# Pairing strands and covering helices on a Rhodococcus enzyme

An exposed protein strand offers backbone groups that need precisely aligned hydrogen-bond partners. A helical face asks for side chains that fit among its nonpolar and charged residues. The site considered here, on gamma-glutamylcyclotransferase from Rhodococcus, poses both problems to a 76-residue minibinder.

The target sequence: MATSRLACYLQGGRPAGGRHTNPGARDPSAPRGSMPLEIPGSIFFAGVSRVWGGGRAFYDPDAPGTVAARAFLVTQEQFEDIHAQEPECYDRVVALGDHAGAKMCTFTTWARGDMVDRNPPAPVYLATIADGLREAHDWDDARVMRYLSRLRAS

The starting binder: QKFRLIVNIDGGSKYEVLDVYVYEKEISENKLVIIVALLYRDANGKITLKIMTFLREKDKDGDDVWTLSVKTYPLN

This is the structural model for those sequences.
């Protein structure tokens, strides 16, 4: 889930380049905080994003590897409202443990990565992922590109 | 008040993307350039242009090597 889409899940509206308008959350305030983290598994790209075209990113917790991710702290009410707005293809909630008393999870698919029609991500989507890695993980350009090259090969 | 952590795997930035431009050109068989220009508003309301250039070249073994450069231009 891209950050521009998280803002739409909270405040409502349509992300730049998207066609779908989100109703927003009952509490539209920004997340209380965020932090970088790494989680085991990999990412595959499939389906078609309505935001920028190209494949949507899906987390596979059973694949080898490590995913560089970002956690956002929200209220339980906000979480419920965000979850209710996820596209239907994100039909799986993966528990990732707890941090400081808050349960962590991410949204992905039950569809198997080796059984779906893979679709490469749009260049704009890759750029957004790259920028998030620089911002959240303070990675230099070389490290960002090594990570993204691995995701494109998978 | 109960809290949850939502983990975002696909580019969790705090900014609002206002516009996007993509330029892609294969300069030669061994060189591809992708330029993505992002116009965005940050959390403080500042408007910023970020230009991200992805370059694909071949290394000495014939494998693809990607490099990234990023330039950021505050506009207000």
């Amino acid at each position: 889930m891209a950050t521009s889409r998280l803002a739409c899940y909270l405040q409502g509206g349509r992300p730049a380049g998207g066609r779908h308008t989100n109703p927003g959350a009952r509490d539209p305030s920004a997340p209380r905080g965020s932090m970088p983290l790494e989680i085991p598994g990999s990412i595959f790209f499939a389906g078609v994003s309505r935001v920028w075209g190209g494949g949507r990113a899906f987390y596979d917790p059973d694949a080898p590897g490590t995913v560089a991710a970002r956690a956002f702290l929200v209220t339980q009410e906000q979480f419920e409202d965000i979850h209710a707005q996820e596209p239907e293809c994100y039909d799986r909630v993966v528990a990732l443990g707890d941090h400081a008393g808050a349960k962590m999870c991410t949204f992905t698919t039950w569809a198997r990565g080796d059984m779906v029609d893979r679709n490469p991500p749009a260049p704009v989507y890759l750029a957004t992922i790259a920028d998030g890695l620089r911002e959240a993980h303070d990675w230099d350009d070389a490290r960002v590109m090594r990570y993204l090259s691995r995701l494109r090969a998978s | 008040q109960k809290f949850r952590l939502i983990v975002n795997i696909d580019g969790g930035s705090k900014y609002e993307v206002l516009d996007v431009y993509v330029y892609e050109k294969e300069i030669s068989e061994n060189k591809l350039v992708i330029i993505v220009a992002l116009l965005y508003r940050d959390a403080n309301g500042k408007i910023t242009l970020k230009i991200m250039t992805f370059l694909r070249e071949k290394d000495k073994d014939g494998d693809d090597v990607w490099t990234l450069s990023v330039k950021t231009y505050p506009l207000n």

Every binding verdict here comes from scoring predicted structures, so neither structures nor outcomes are measured. Mutations are always in the binder, and each mutant is compared with the baseline, the best design so far.

## The first strand

How should F3Q with I6M rank against the baseline? About level, in the prediction. Binder Gln3 keeps target Leu73 but loses Arg32 and Thr75. Binder Met6 trades target Val74 for Phe107 and preserves its backbone hydrogen bond to Phe72, so the strand pairing appears intact.

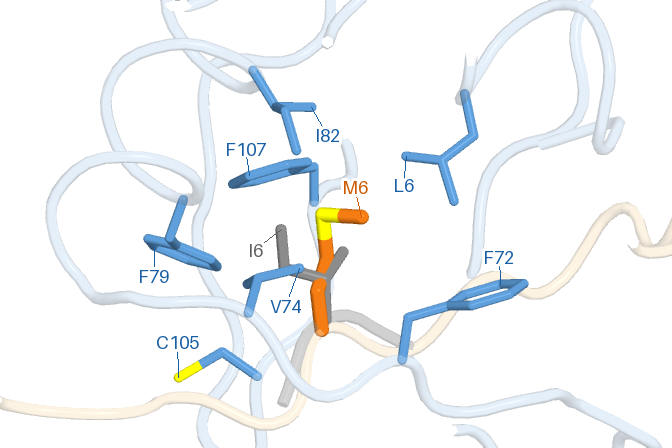
I6M near target Phe79, Ile82 and Phe107, with the old side chain gray, the new one orange and target residues blue. Throughout, dashed lines are the polar contacts of just the one model drawn; a bond that most other predictions lack is treated as absent in the text.

Would F3V with I6W impair recognition of the target? No, predicted recognition holds steady. Binder Val3 retains only target Leu73, while the large ring at position 6 reaches target Leu6, Tyr9 and Phe107. This hydrophobic patch seems to have room to spare.

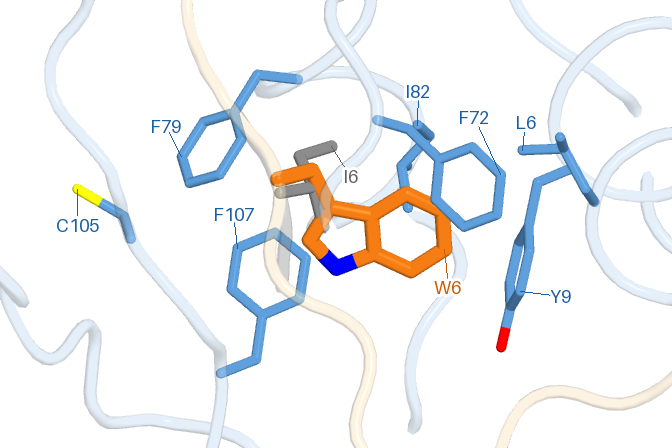
I6W beside target Leu6, Tyr9 and Phe107.

Is binding tighter or looser after R4H and D10V? Looser, by prediction. Binder His4 still hydrogen-bonds to target Gln76 but leaves Lys103. Binder Val10 cannot make the aspartate's hydrogen bonds to target Tyr125 and the backbone of Met1 and Ala2, a plausible cost.

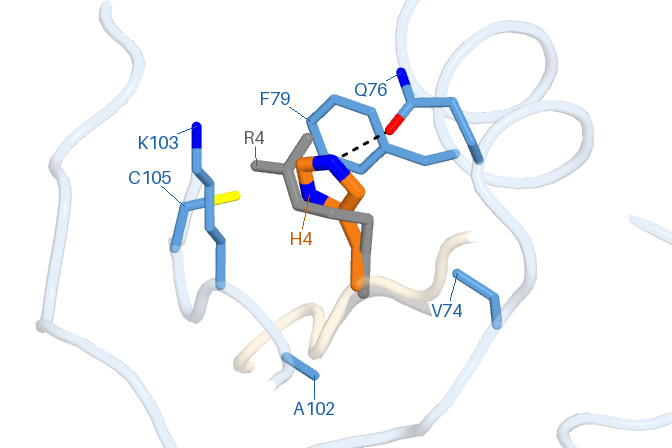
R4H beside target Gln76, Phe79 and Lys103.

Are R4L and I34Y tolerated without loss of affinity? No, predicted affinity falls. Binder Leu4 has no polar side chain to bond with target Gln76, and binder Tyr34 touches only target Pro123, as isoleucine does. Either mutation could be responsible.

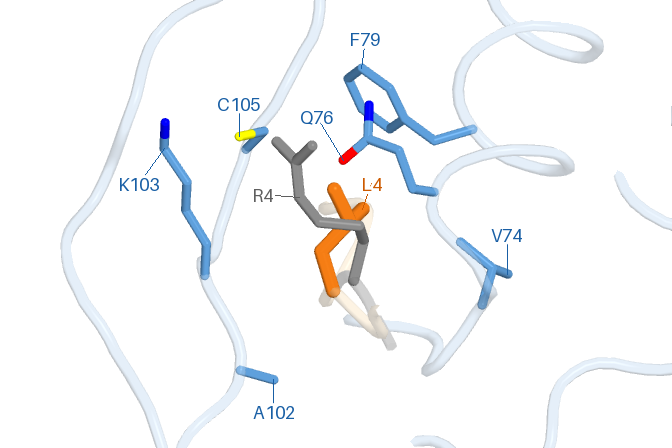
R4L near target Val74, Gln76 and Phe79.

## The loop and the helical face

Would D10F and V36Y make the complex more or less stable? Far less stable, in the model. Binder Phe10 lies against target Ala57, Tyr125 and Ile129 but forfeits the aspartate's hydrogen bonds. Binder Tyr36 leaves target Pro123, and its new bond to Thr128 apparently cannot compensate.

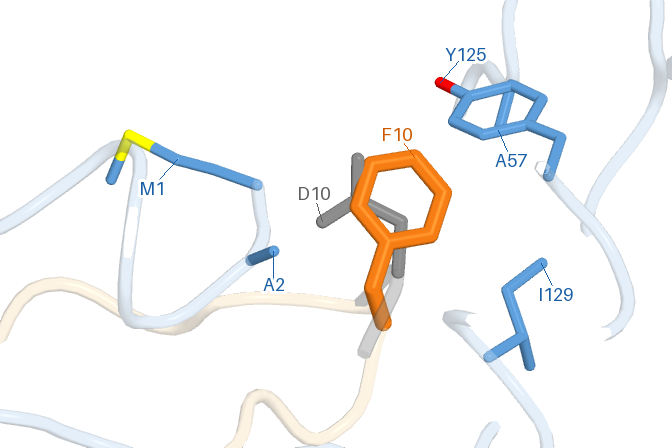
D10F among target Ala57, Tyr125 and Ile129.

Where does D10E with L68V rank? Below the baseline in predicted binding. The longer binder Glu10 forms a salt bridge with target Arg5 but releases the backbone of Met1 and Ala2. The shorter binder Val68 no longer reaches target Val144 or Met145. Length may matter at both positions.

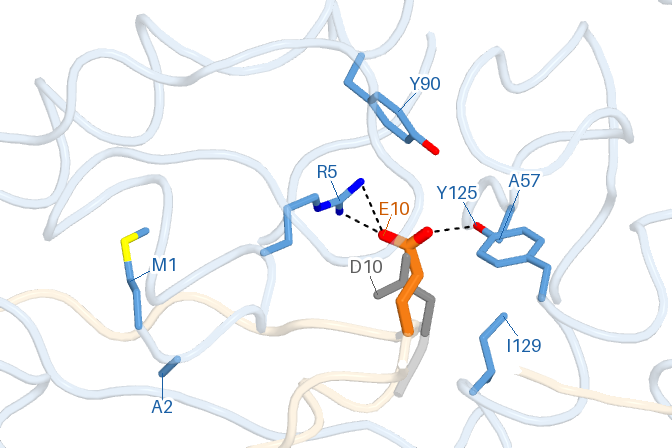
D10E near target Met1, Arg5 and Tyr125.

Is it true that K2L with L68N would impair recognition? Yes, the predicted loss is large. No reliable bound arrangement emerges, so new contacts cannot be read. A polar asparagine may be poorly suited to the spot that binder Leu68 occupies against target Val144 and Met145, though K2L could contribute.

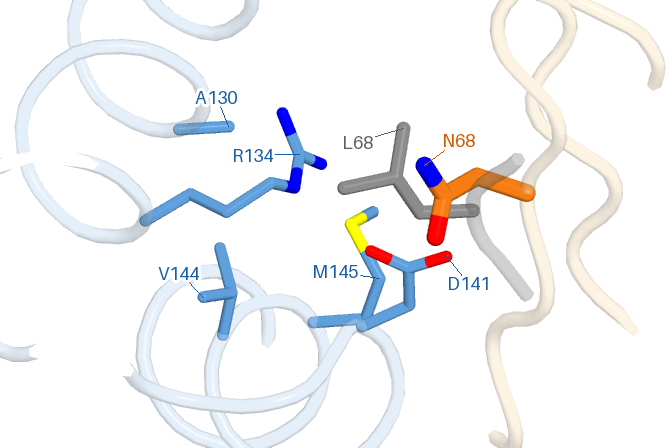
L68N with target Asp141, Val144 and Met145.

## From the first strand into the loop

Do I6L and V7I tighten or loosen binding? Neither, really, according to the prediction. Binder Leu6 exchanges target Val74 for Phe107, and binder Ile7 adds target Leu37. Both stay hydrophobic and keep their backbone hydrogen bonds.

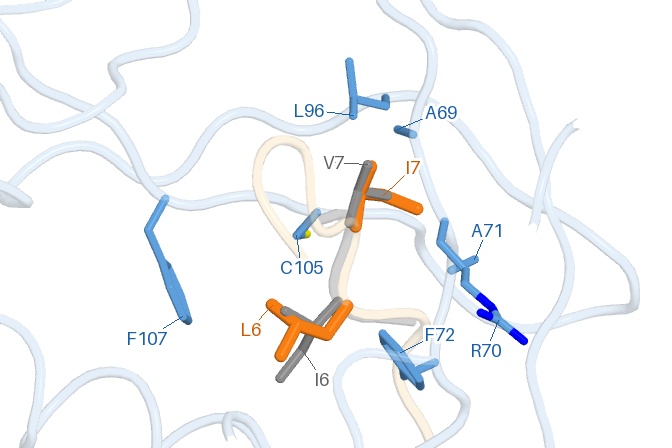
V7I and I6L near target Phe72, Leu96 and Phe107.

Can the binder take I9L and I34M without losing affinity? No, computed affinity drops. Binder Leu9 keeps target Ile43 and Tyr59 but loses Ala57, Phe58 and Val67, while binder Met34 stays on target Pro123. These contacts alone do not establish the cause.

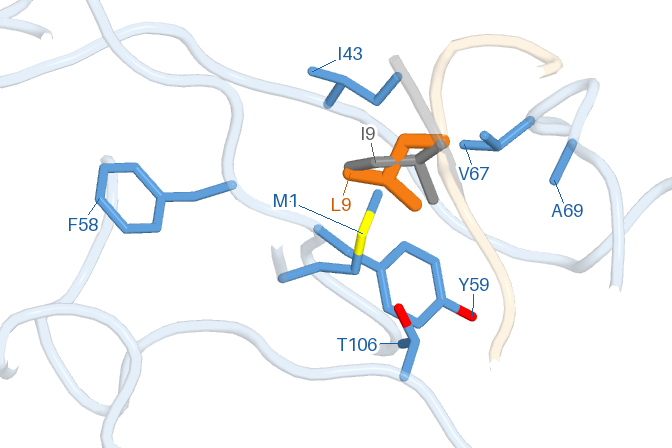
I9L beside target Ile43, Tyr59 and Val67.

With I9P and V20H, is the complex more or less stable? It is predicted to be far more stable, and this mutant becomes the baseline. Binder Pro9 touches only target Ile43, but binder Gly11 gains backbone hydrogen bonds to target Ala68 and Leu133. Binder His20 adds target Trp52 alongside Val124.

Proline restricts the backbone and may set a useful loop shape, even though binder Asp10 loses its bond to target Tyr125. The histidine ring could equally contribute.

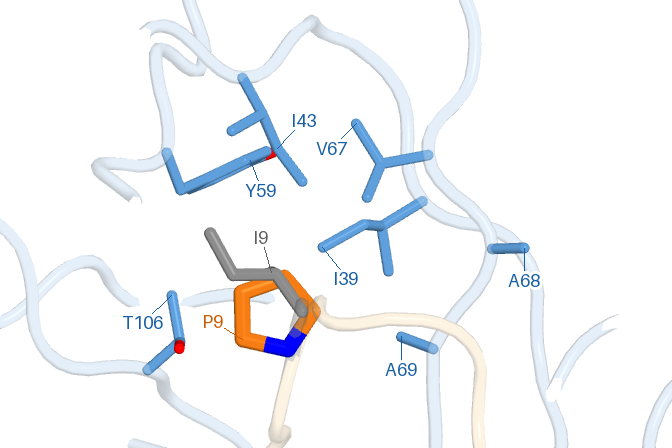
I9P near target Ile43, Tyr59 and Ala68.

How does Q1N with S13Y compare with this new baseline? It ranks lower in predicted binding. Binder Asn1 slips away from target Thr75. Binder Tyr13 rests on target Thr128 and Asp131 but gives up a backbone bond to Thr3, and binder Gly11 loses its bond to target Ala68, suggesting a shifted loop.

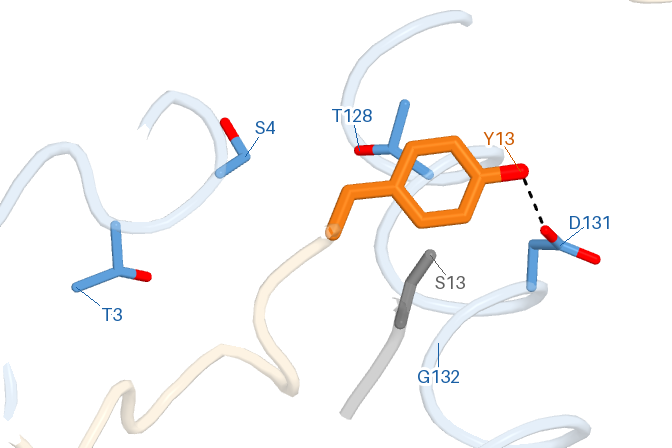
S13Y near target Thr3, Thr128 and Asp131.

Would N8S with M52F impair recognition? No, predicted recognition improves, and both mutations join the baseline. The small hydroxyl-bearing binder Ser8 adds hydrogen bonds to target Thr3 while keeping those to Met1 and Arg70. Binder Phe52 covers target Ala127, Ala130 and Asp131, as methionine does. The new bonds are a plausible explanation, but neither mutation is tested alone.

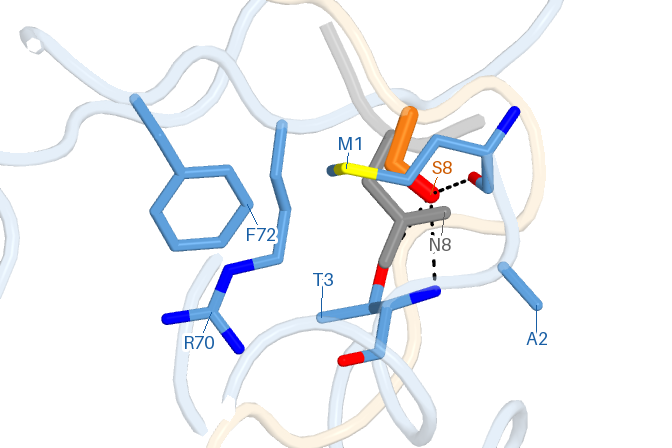
N8S beside target Met1, Thr3 and Arg70.

Is binding tighter or looser with I6Y and G11F? Modelled binding is about the same. Binder Tyr6 hydrogen-bonds to target Glu86, and binder Phe11 settles against target Gly132, Leu133 and Ala136. Meanwhile, binder Ser8 loses its bonds to the backbone of target Met1 and Thr3, perhaps cancelling the gains.

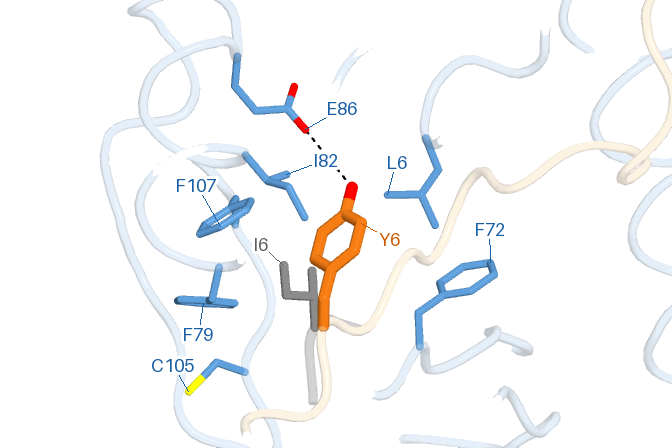
I6Y among target Phe79, Glu86 and Phe107.

## Polar and charged contacts across the site

Are V22I and L68R tolerated with affinity intact? No, predicted affinity falls sharply. Binder Ile22 stays on target Pro123. Binder Arg68 forms salt bridges with target Asp131 and Asp141, but loses Val144 and approaches the positively charged Arg134. As with the earlier replacements, giving up leucine's nonpolar fit may be costly.

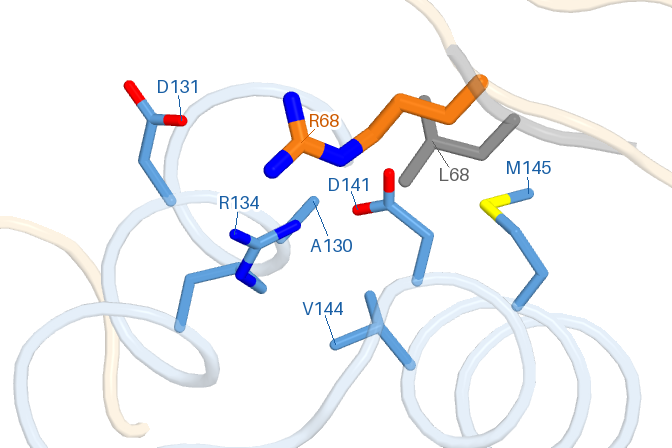
L68R among target Asp131, Arg134, Asp141 and Val144.

Would S8Y and W66Y leave the complex more or less stable? Less stable, the model suggests. Bulky binder Tyr8 reaches target Glu86 but abandons serine's bonds to Met1 and Thr3. The smaller ring of binder Tyr66 keeps target Met145 and loses Arg152.

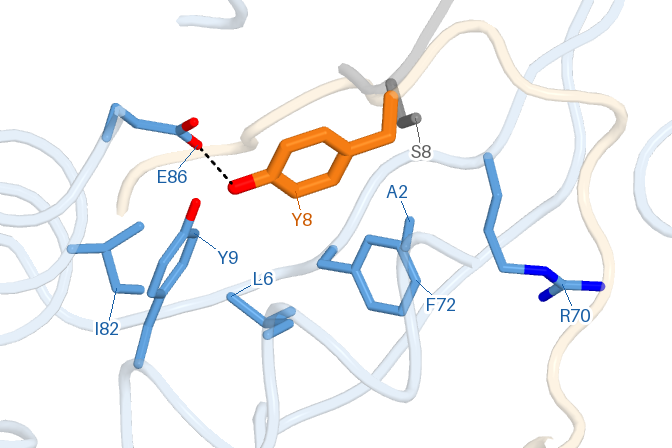
S8Y near target Leu6, Phe72 and Glu86.

Where should D10E with K50Q be ranked? Below the baseline, by prediction. Binder Glu10 leaves target Thr3 and Tyr125 for a salt bridge with Arg70 and a hydrogen bond to His137. Neutral binder Gln50 cannot keep lysine's salt bridges to target Asp131 and Glu135. Either change might explain the decline.

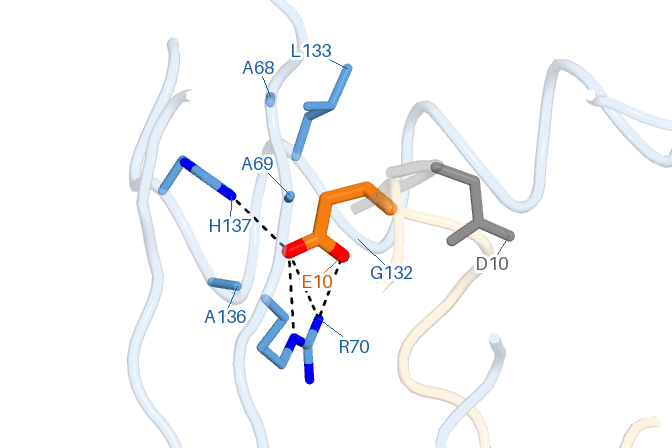
D10E near target Ala68, Arg70 and His137.

Is it true that K14F with Y40D would hurt recognition? No, it is expected to stay steady. Binder Phe14 removes a positive charge near target Arg70 and meets a nonpolar patch including Leu6, Leu10 and Pro31. Binder Asp40 replaces a hydrogen bond to target Asp131 with a nearby like charge. The effects may offset each other.

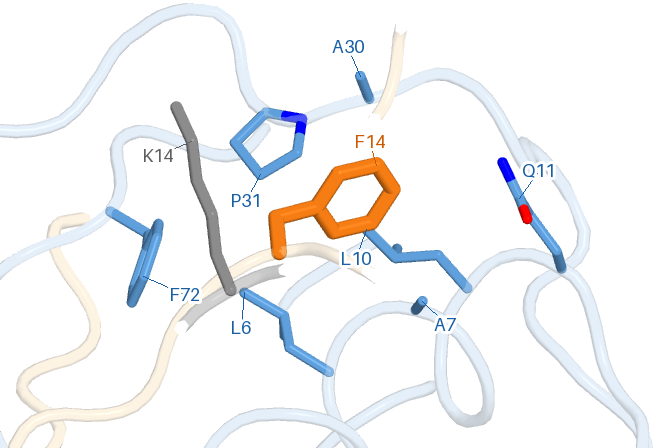
K14F beside target Leu6, Leu10 and Pro31.

Do R4D and F52V give tighter or looser binding? Neither, in the prediction. Binder Asp4 loses the hydrogen bond to target Gln76 but keeps its backbone pairing with Val74, and binder Val52 touches only target Ala127. That Gln76 bond therefore looks dispensable here, which cautions against blaming it for the earlier R4L result.

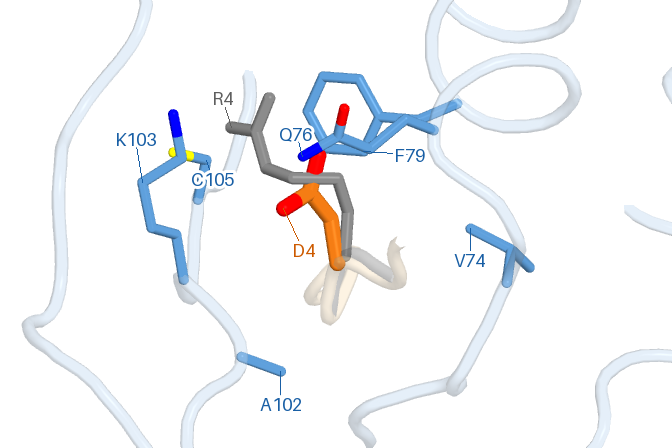
R4D beside target Val74, Gln76 and Phe79.

## The whole interface

The best design overall carries N8S, I9P, V20H and M52F, and ranks far above the start in predicted binding.

Its sequence: QKFRLIVSPDGGSKYEVLDHYVYEKEISENKLVIIVALLYRDANGKITLKIFTFLREKDKDGDDVWTLSVKTYPLN

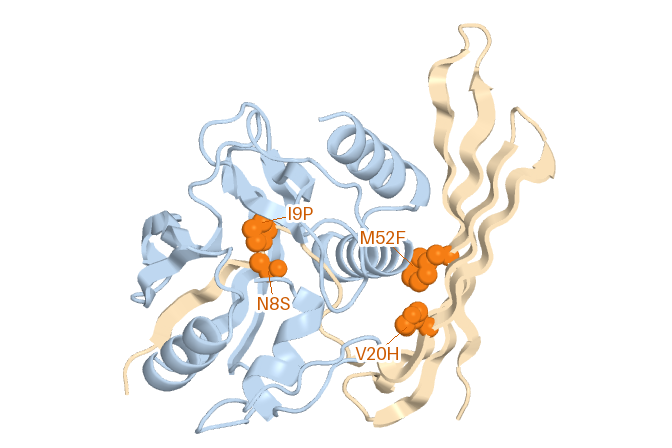
The final complex, with the target pale blue, the binder pale orange and side chains that differ from the start as orange spheres.

The predictions favor a first strand, around binder positions 4 to 8, whose backbone pairs with target Arg70, Phe72, Val74, Lys103 and Cys105. Binder positions 5 to 7 supply hydrophobic side chains, and position 6 accepts several sizes without clear gain.

Around the binder loop, they favor serine at 8, proline at 9 and aspartate at 10. Facing the helices, they favor histidine at 20, leucine at 68, tryptophan at 66 and lysine at 50 opposite the target's acids. Phenylalanine at 52 is retained, though a mutant with valine there fares similarly.

Because mutations come in pairs, these preferences are inferences. The most consistent warnings are against replacing binder Asp10 or Leu68: every mutant that does so has weaker predicted binding, even when it gains a salt bridge.